Substitutions in a minibinder against a STAS/SEC14 domain protein

Our target is a STAS/SEC14 domain-containing protein from Cytophagales: MNKQIIRNAQNEIFYEANLDQENGWIYINWIGDIELEDVKKGTQAFLDLLSISGCRKLLNDNSLLTSNFLEINEWIETNVVPVAVQSGLRYMAHVLSPKFITRFSGIDLGLRMKPVEFQAFKERRKAEKWLNSKD

We start from this 88-residue minibinder: QFNLDEDDQEQVKIILRYYRRKLKKLREEADDSGDEDYYNRKKRKLKKYAKKILRKAKKHDDDDDADILRVILMNLDDLFDNDDDDDD

Here is the predicted structure of the unmutated complex.
Amino acid sequence: MNKQIIRNAQNEIFYEANLDQENGWIYINWIGDIELEDVKKGTQAFLDLLSISGCRKLLNDNSLLTSNFLEINEWIETNVVPVAVQSGLRYMAHVLSPKFITRFSGIDLGLRMKPVEFQAFKERRKAEKWLNSKD
Amino acid sequence: QFNLDEDDQEQVKIILRYYRRKLKKLREEADDSGDEDYYNRKKRKLKKYAKKILRKAKKHDDDDDADILRVILMNLDDLFDNDDDDDD
Repeated sequence: MNKQIIRNAQNEIFYEANLDQENGWIYINWIGDIELEDVKKGTQAFLDLLSISGCRKLLNDNSLLTSNFLEINEWIETNVVPVAVQSGLRYMAHVLSPKFITRFSGIDLGLRMKPVEFQAFKERRKAEKWLNSKD
Repeated sequence: QFNLDEDDQEQVKIILRYYRRKLKKLREEADDSGDEDYYNRKKRKLKKYAKKILRKAKKHDDDDDADILRVILMNLDDLFDNDDDDDD
């Protein structure tokens, strides 16, 4: 099973992910107002899926995310990005949130993703098109 | 003066608070280092980094966010240029 769903303490889904085998990317949908502990759970699930699949492409969707995650980005940069790179991640398309602080946080994250090639988009369709243009 | 609604004002405050905290951390690190230029060097890098985020954010927005980005930029310039004025 290539699908992941994680719920918070209020039994609300904050993370959905799946391996899109047809397009060759992992899709992640982050939902709501998430905290560091939620991010740790979701990123670990992502790293597990990345390791098993050998996938090199991530479609990271923040369109339903409302969090300020500026403070969390340092943790991601230190604890997630090196492991993701080691596991073969090369491309990350990021779908921006309509909420400004969340969008700002996502752009900050993008600058921390090196050497992963990162591009942000307002529309999921454009993000998918960009990922399909990569090897 | 820009007329931001209350939600946008709060988002500006959140971002400024974040950078104020990072500057405080840099000052503490500088006090622990033997490098006289550490604070100013790291502060310049942080300012460049923050302005890069603002430029990229502007690229993805139409005119709807122009005021919030301008307010953030003005306040960041002030924050980075006047970071040592509260000495007692």

The binder's three helices gather around a target helix bearing F100, I101, F104, I107 and L111. The target's L70, E71 and E74 lie to one side, and its L96, A120 and K122 to the other. Every structure and change in binding here is predicted, not measured. Each variant is compared with the parent, the best design so far.

We begin with K to G at position 22, L to K at 54 and H to F at 60, which appear, in the calculation, to compromise binding severely. The salt bridge to the target's E74 goes, as does position 54's packing on target F104. The binder's F60 still reaches target L96 and A120, but the backbone hydrogen bond and nearby salt bridge to K122 disappear. No single loss can be blamed.

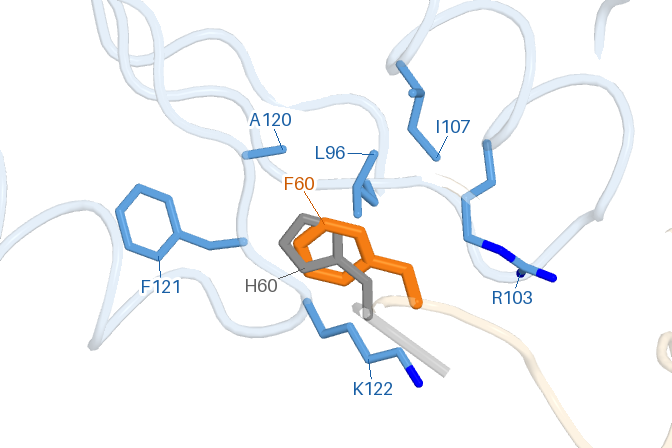
H to F at position 60 near target L96, A120 and K122, with the old side chain gray, the new one orange and target residues blue. Here and below, any dashes link polar atoms that lie close in one sampled model; the text goes by what most predictions agree on, which may be fewer bonds.

With K to W at position 52, I to F at 53 and I to S at 68, predicted affinity is greatly diminished. The model cannot place this variant reliably, so any explanation is tentative. Larger rings may crowd the surface around target L111, while serine offers target F100 less hydrophobic cover than isoleucine.

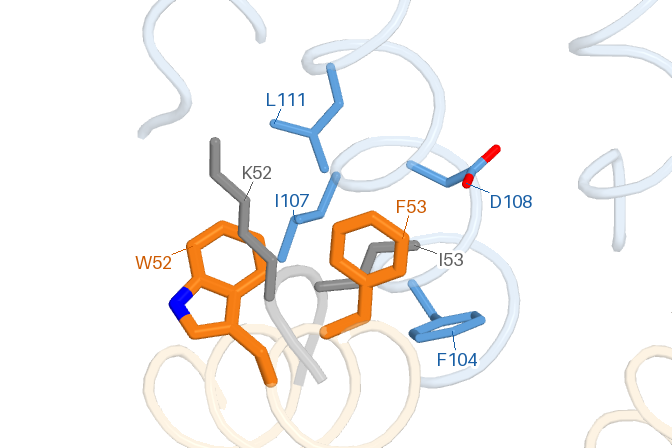
I to F at position 53 and K to W at 52, near target F104, I107 and L111.

Next come Q to W at position 11, I to Y at 15 and D to Y at 62, and computed affinity falls sharply. Tryptophan loses glutamine's hydrogen bond to the backbone of target I101. The binder's Y15 leaves target F100 and I101 for L70, though it keeps F104, and its Y62 cannot form a salt bridge with target K122.

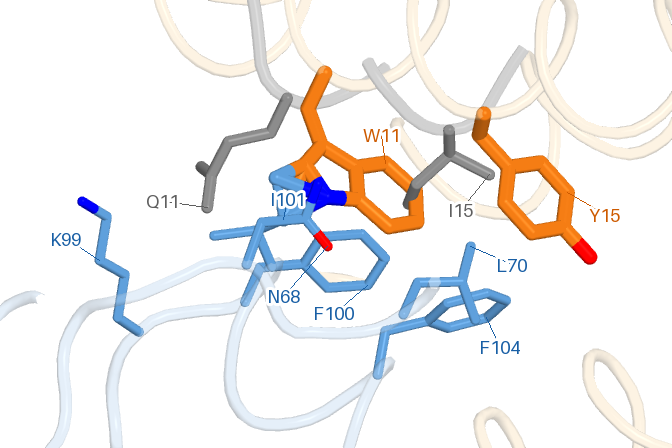
Q to W at position 11 and I to Y at 15, near target L70, F100, I101 and F104.

I to F at position 15 and Y to A at 18 appear to weaken modelled binding greatly. Like tyrosine before it, phenylalanine at 15 misses target F100, suggesting that a ring fits poorly here. But alanine also gives up target L70, and the binder's salt bridge to E74 is lost.

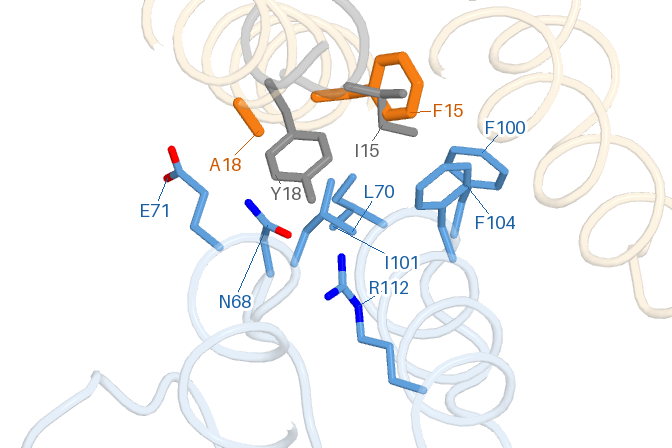
I to F at position 15 and Y to A at 18, near target L70, E71, F100 and F104.

For Y to R at position 49 and H to L at 60, predicted affinity improves. Leucine gives up the backbone hydrogen bond to target K122 but adds I107 to its packing on L96 and A120, a nonpolar patch that plausibly suits it. Arginine loses a hydrogen bond to the backbone of target D108 and lies against L111 and the like-charged R112, so its contribution is unclear. Both substitutions enter the parent.

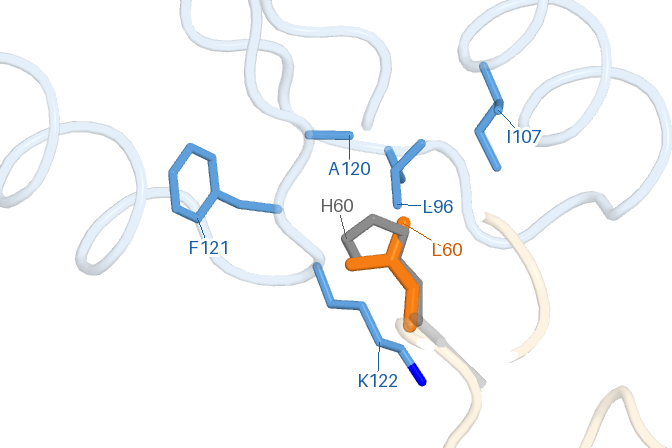
H to L at position 60, near target L96, I107 and A120.

Now we take Y to M at position 19, R to L at 49 and L to F at 69, and computed affinity drops steeply. Methionine keeps target F104, and leucine keeps L111 while leaving R112. The binder's F69, however, loses hold of target F100, and its second helix loses some packing on I107 and L111. Perhaps the bulky ring disturbs how the helices sit.

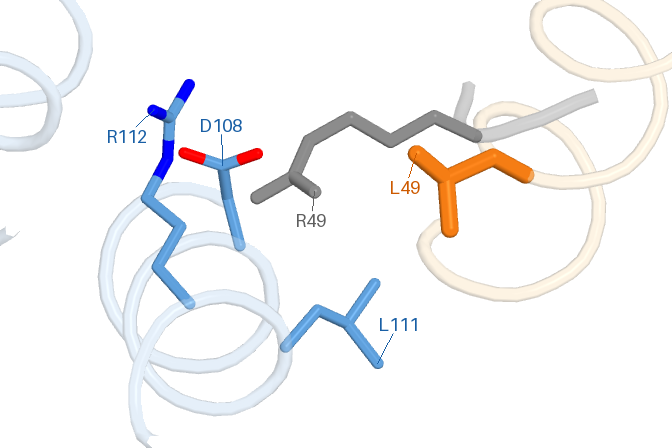
R to L at position 49, near target D108, L111 and R112.

I to Q at position 14, A to L at 57 and L to V at 69 appear to boost predicted binding. Alanine only grazed target I107, whereas leucine reaches F100, R103, F104 and I107, apparently filling a gap. Glutamine trades packing on target I101 for a hydrogen bond to N68, and valine still meets F100. The binder's L60 loses target I107 and A120, and its D62 loses K122. Position 57 is a tempting explanation, but it is not tested alone. All three substitutions are carried forward.

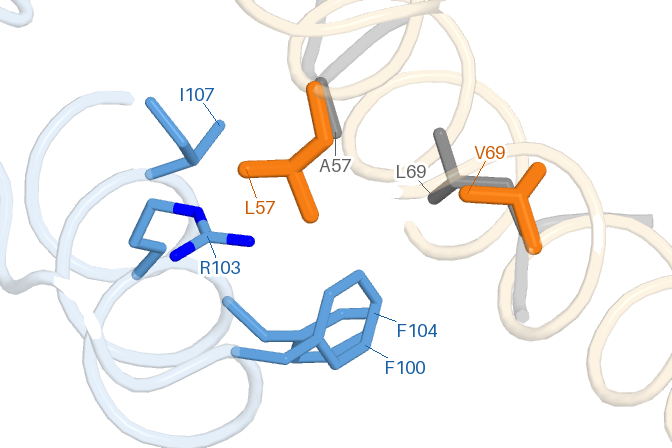
A to L at position 57 and L to V at 69, near target F100, R103, F104 and I107.

With R to A at position 20, K to M at 22 and N to R at 40, predicted affinity is retained, and the parent stays. Positions 20 and 40 have no lasting hold on the target. Methionine removes the salt bridge to target E74, which therefore looks dispensable.

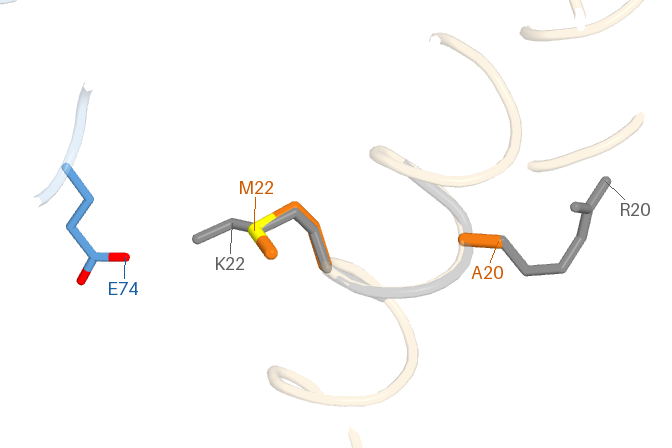
K to M at position 22 and R to A at 20, with target E74.

Through I to V at position 53 and I to M at 68, computed affinity holds steady. Valine no longer reaches target L111 but keeps F104, I107 and D108, and methionine still covers F100. Modest nonpolar exchanges seem tolerated here.

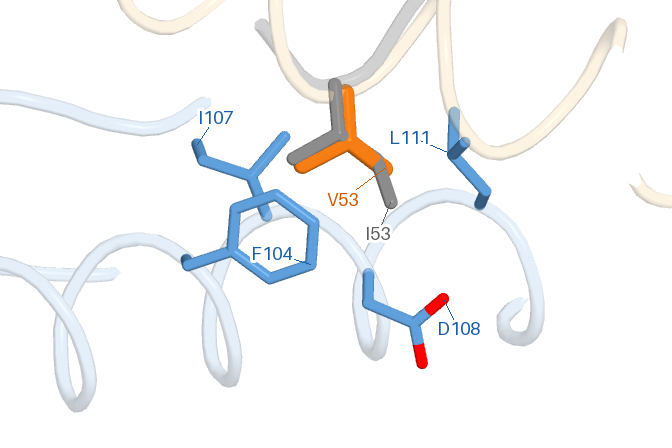
I to V at position 53, near target F104, I107, D108 and L111.

I to Y at position 53, L to I at 57 and D to A at 65 appear, in the model, to compromise binding heavily. Tyrosine keeps its target neighbors and even adds a hydrogen bond to D108. But isoleucine, branched closer to the backbone than leucine, loses target R103 and I107, and alanine drops the salt bridge to R103. Either loss could matter, as could another ring at 53.

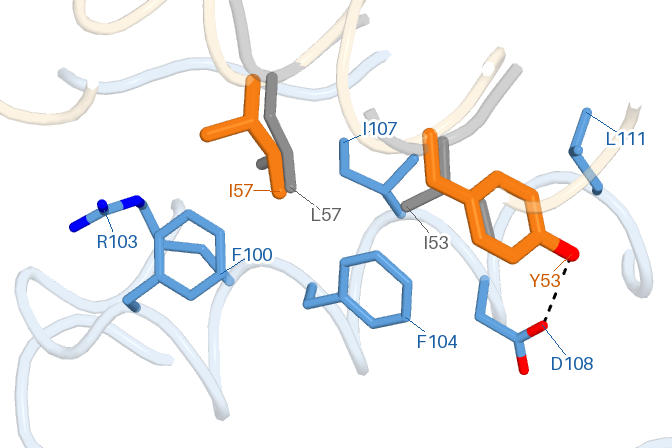
I to Y at position 53 and L to I at 57, near target R103, F104, I107 and D108.

For D to S at position 65 and D to A at 86, predicted affinity is about the same. Serine stays against target F100 and replaces the salt bridge to R103 with a hydrogen bond, so a charge seems unnecessary. Position 86 is off the interface.

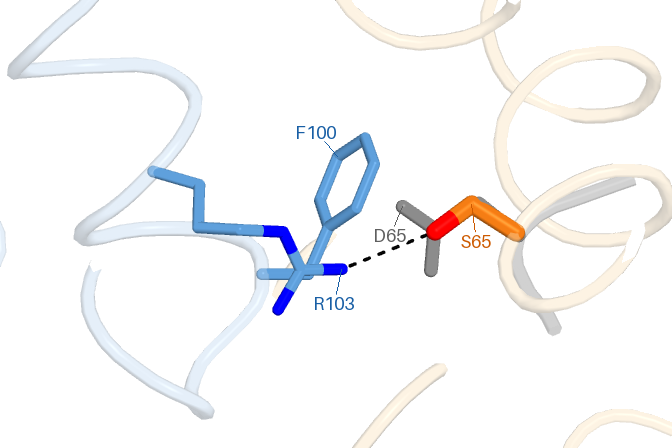
D to S at position 65, near target F100 and R103.

With I to V at position 15, Y to R at 18 and D to G at 61, computed affinity falls. Valine keeps target F104 but loses F100 and I101. Arginine still lies on target L70 and E71, without the hydrogen bonds that the parent's tyrosine makes to E74 and R112. Glycine removes a salt bridge to target K122, and the binder's bridge to E74 also goes.

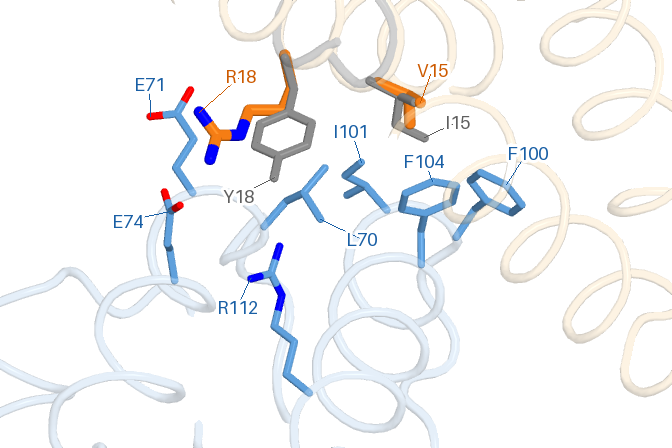
Y to R at position 18 and I to V at 15, near target L70, E74, F100, I101 and R112.

R to A at position 17 and E to I at 29 appear neutral in the prediction. That fits, since neither position engages the target before or after.

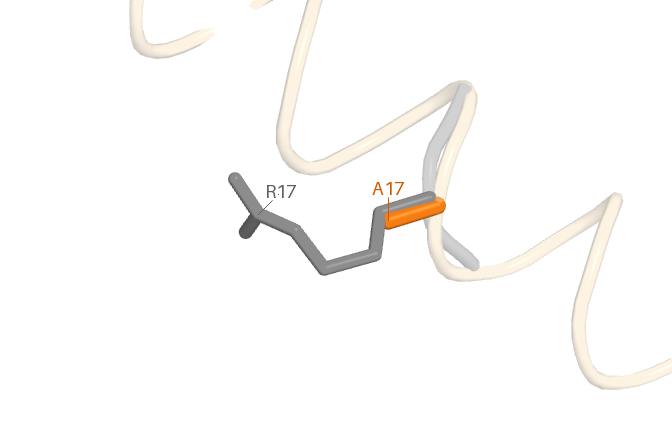
R to A at position 17, with no target residue close enough to draw.

Combining I to V at position 53, D to S at 65 and D to N at 85 leaves predicted affinity much as it was. Again valine gives up target L111 and serine hydrogen-bonds to R103, while position 85 stays clear of the target.

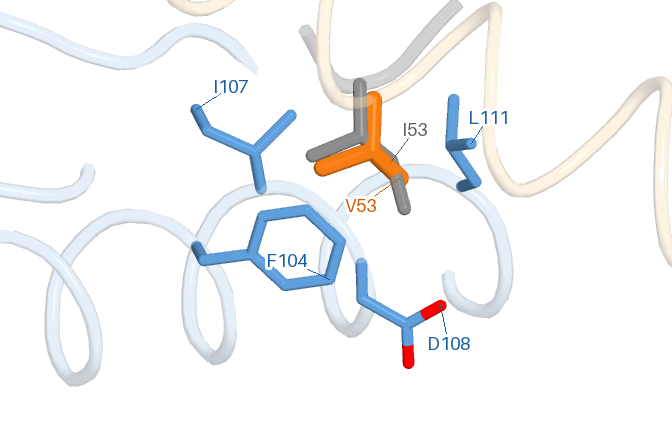
I to V at position 53, near target F104, I107, D108 and L111.

With Q to W at position 11 and L to M at 60, computed affinity holds steady. Tryptophan loses hydrogen bonds to the target backbone but packs on K99, F100 and I101, while methionine extends from target L96 to A120 and F121. Added packing may offset the lost bonds, and tryptophan alone probably does not explain the earlier steep fall.

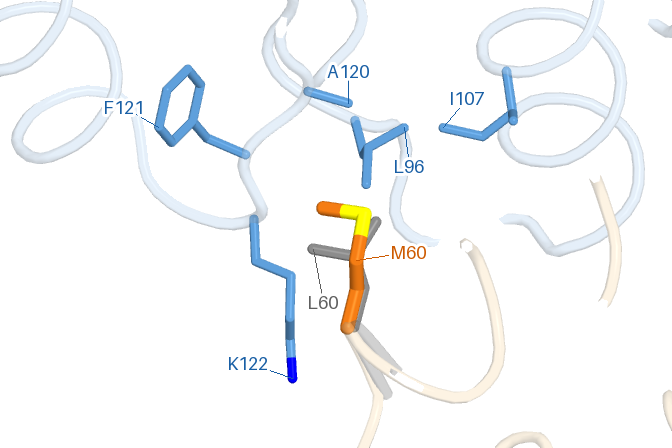
L to M at position 60, near target L96, A120 and F121.

I to V at position 53, R to A at 55 and D to S at 65 appear neutral for modelled binding. Valine and serine behave as before, and neither residue at 55 holds the target.

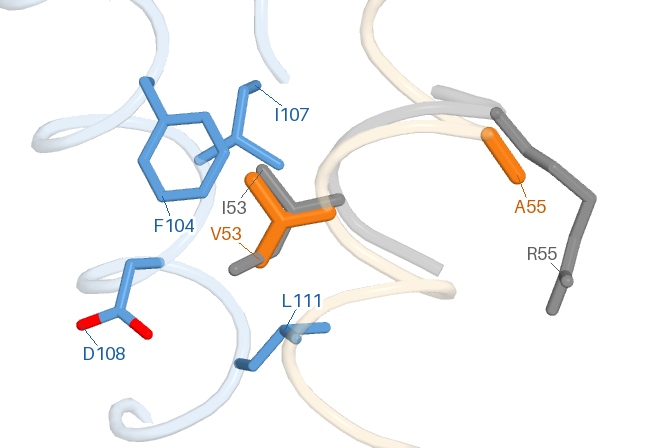
I to V at position 53 and R to A at 55, near target F104, I107, D108 and L111.

The best design overall carries Q14, R49, L57, L60 and V69. It is predicted to bind better than the start, with a confidently modelled interface: QFNLDEDDQEQVKQILRYYRRKLKKLREEADDSGDEDYYNRKKRKLKKRAKKILRKLKKLDDDDDADIVRVILMNLDDLFDNDDDDDD

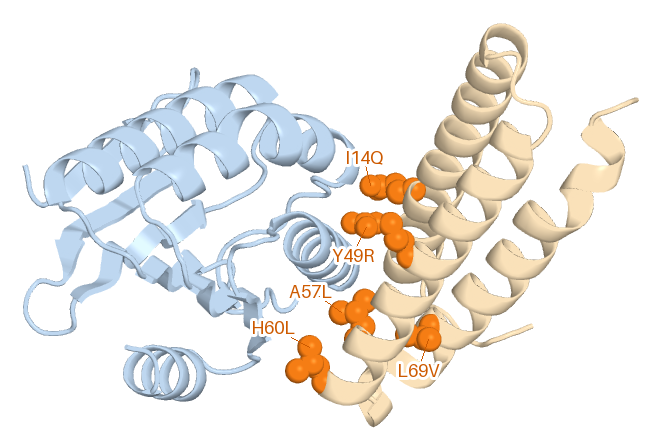
The final complex, with the target pale blue, the binder pale orange and side chains that differ from the start as orange spheres.

So what does this target want? The predictions favor aliphatic side chains around its F100, F104 and I107: isoleucine at binder position 15, isoleucine or valine at 53, leucine at 54 and 57, isoleucine or methionine at 68, valine at 69 and isoleucine at 72. Leucine or methionine at 60 covers target L96. Around this core, they favor tyrosine at 18 against target L70, and aspartate or serine at 65 for R103, while the salt bridge from 22 seems optional.

They disfavor aromatic rings at 15, 53 and 69, shrinking 15 or replacing 18, and putting polar residues at 54 or 68. These cautions all come from combined substitutions, so the share of each remains uncertain.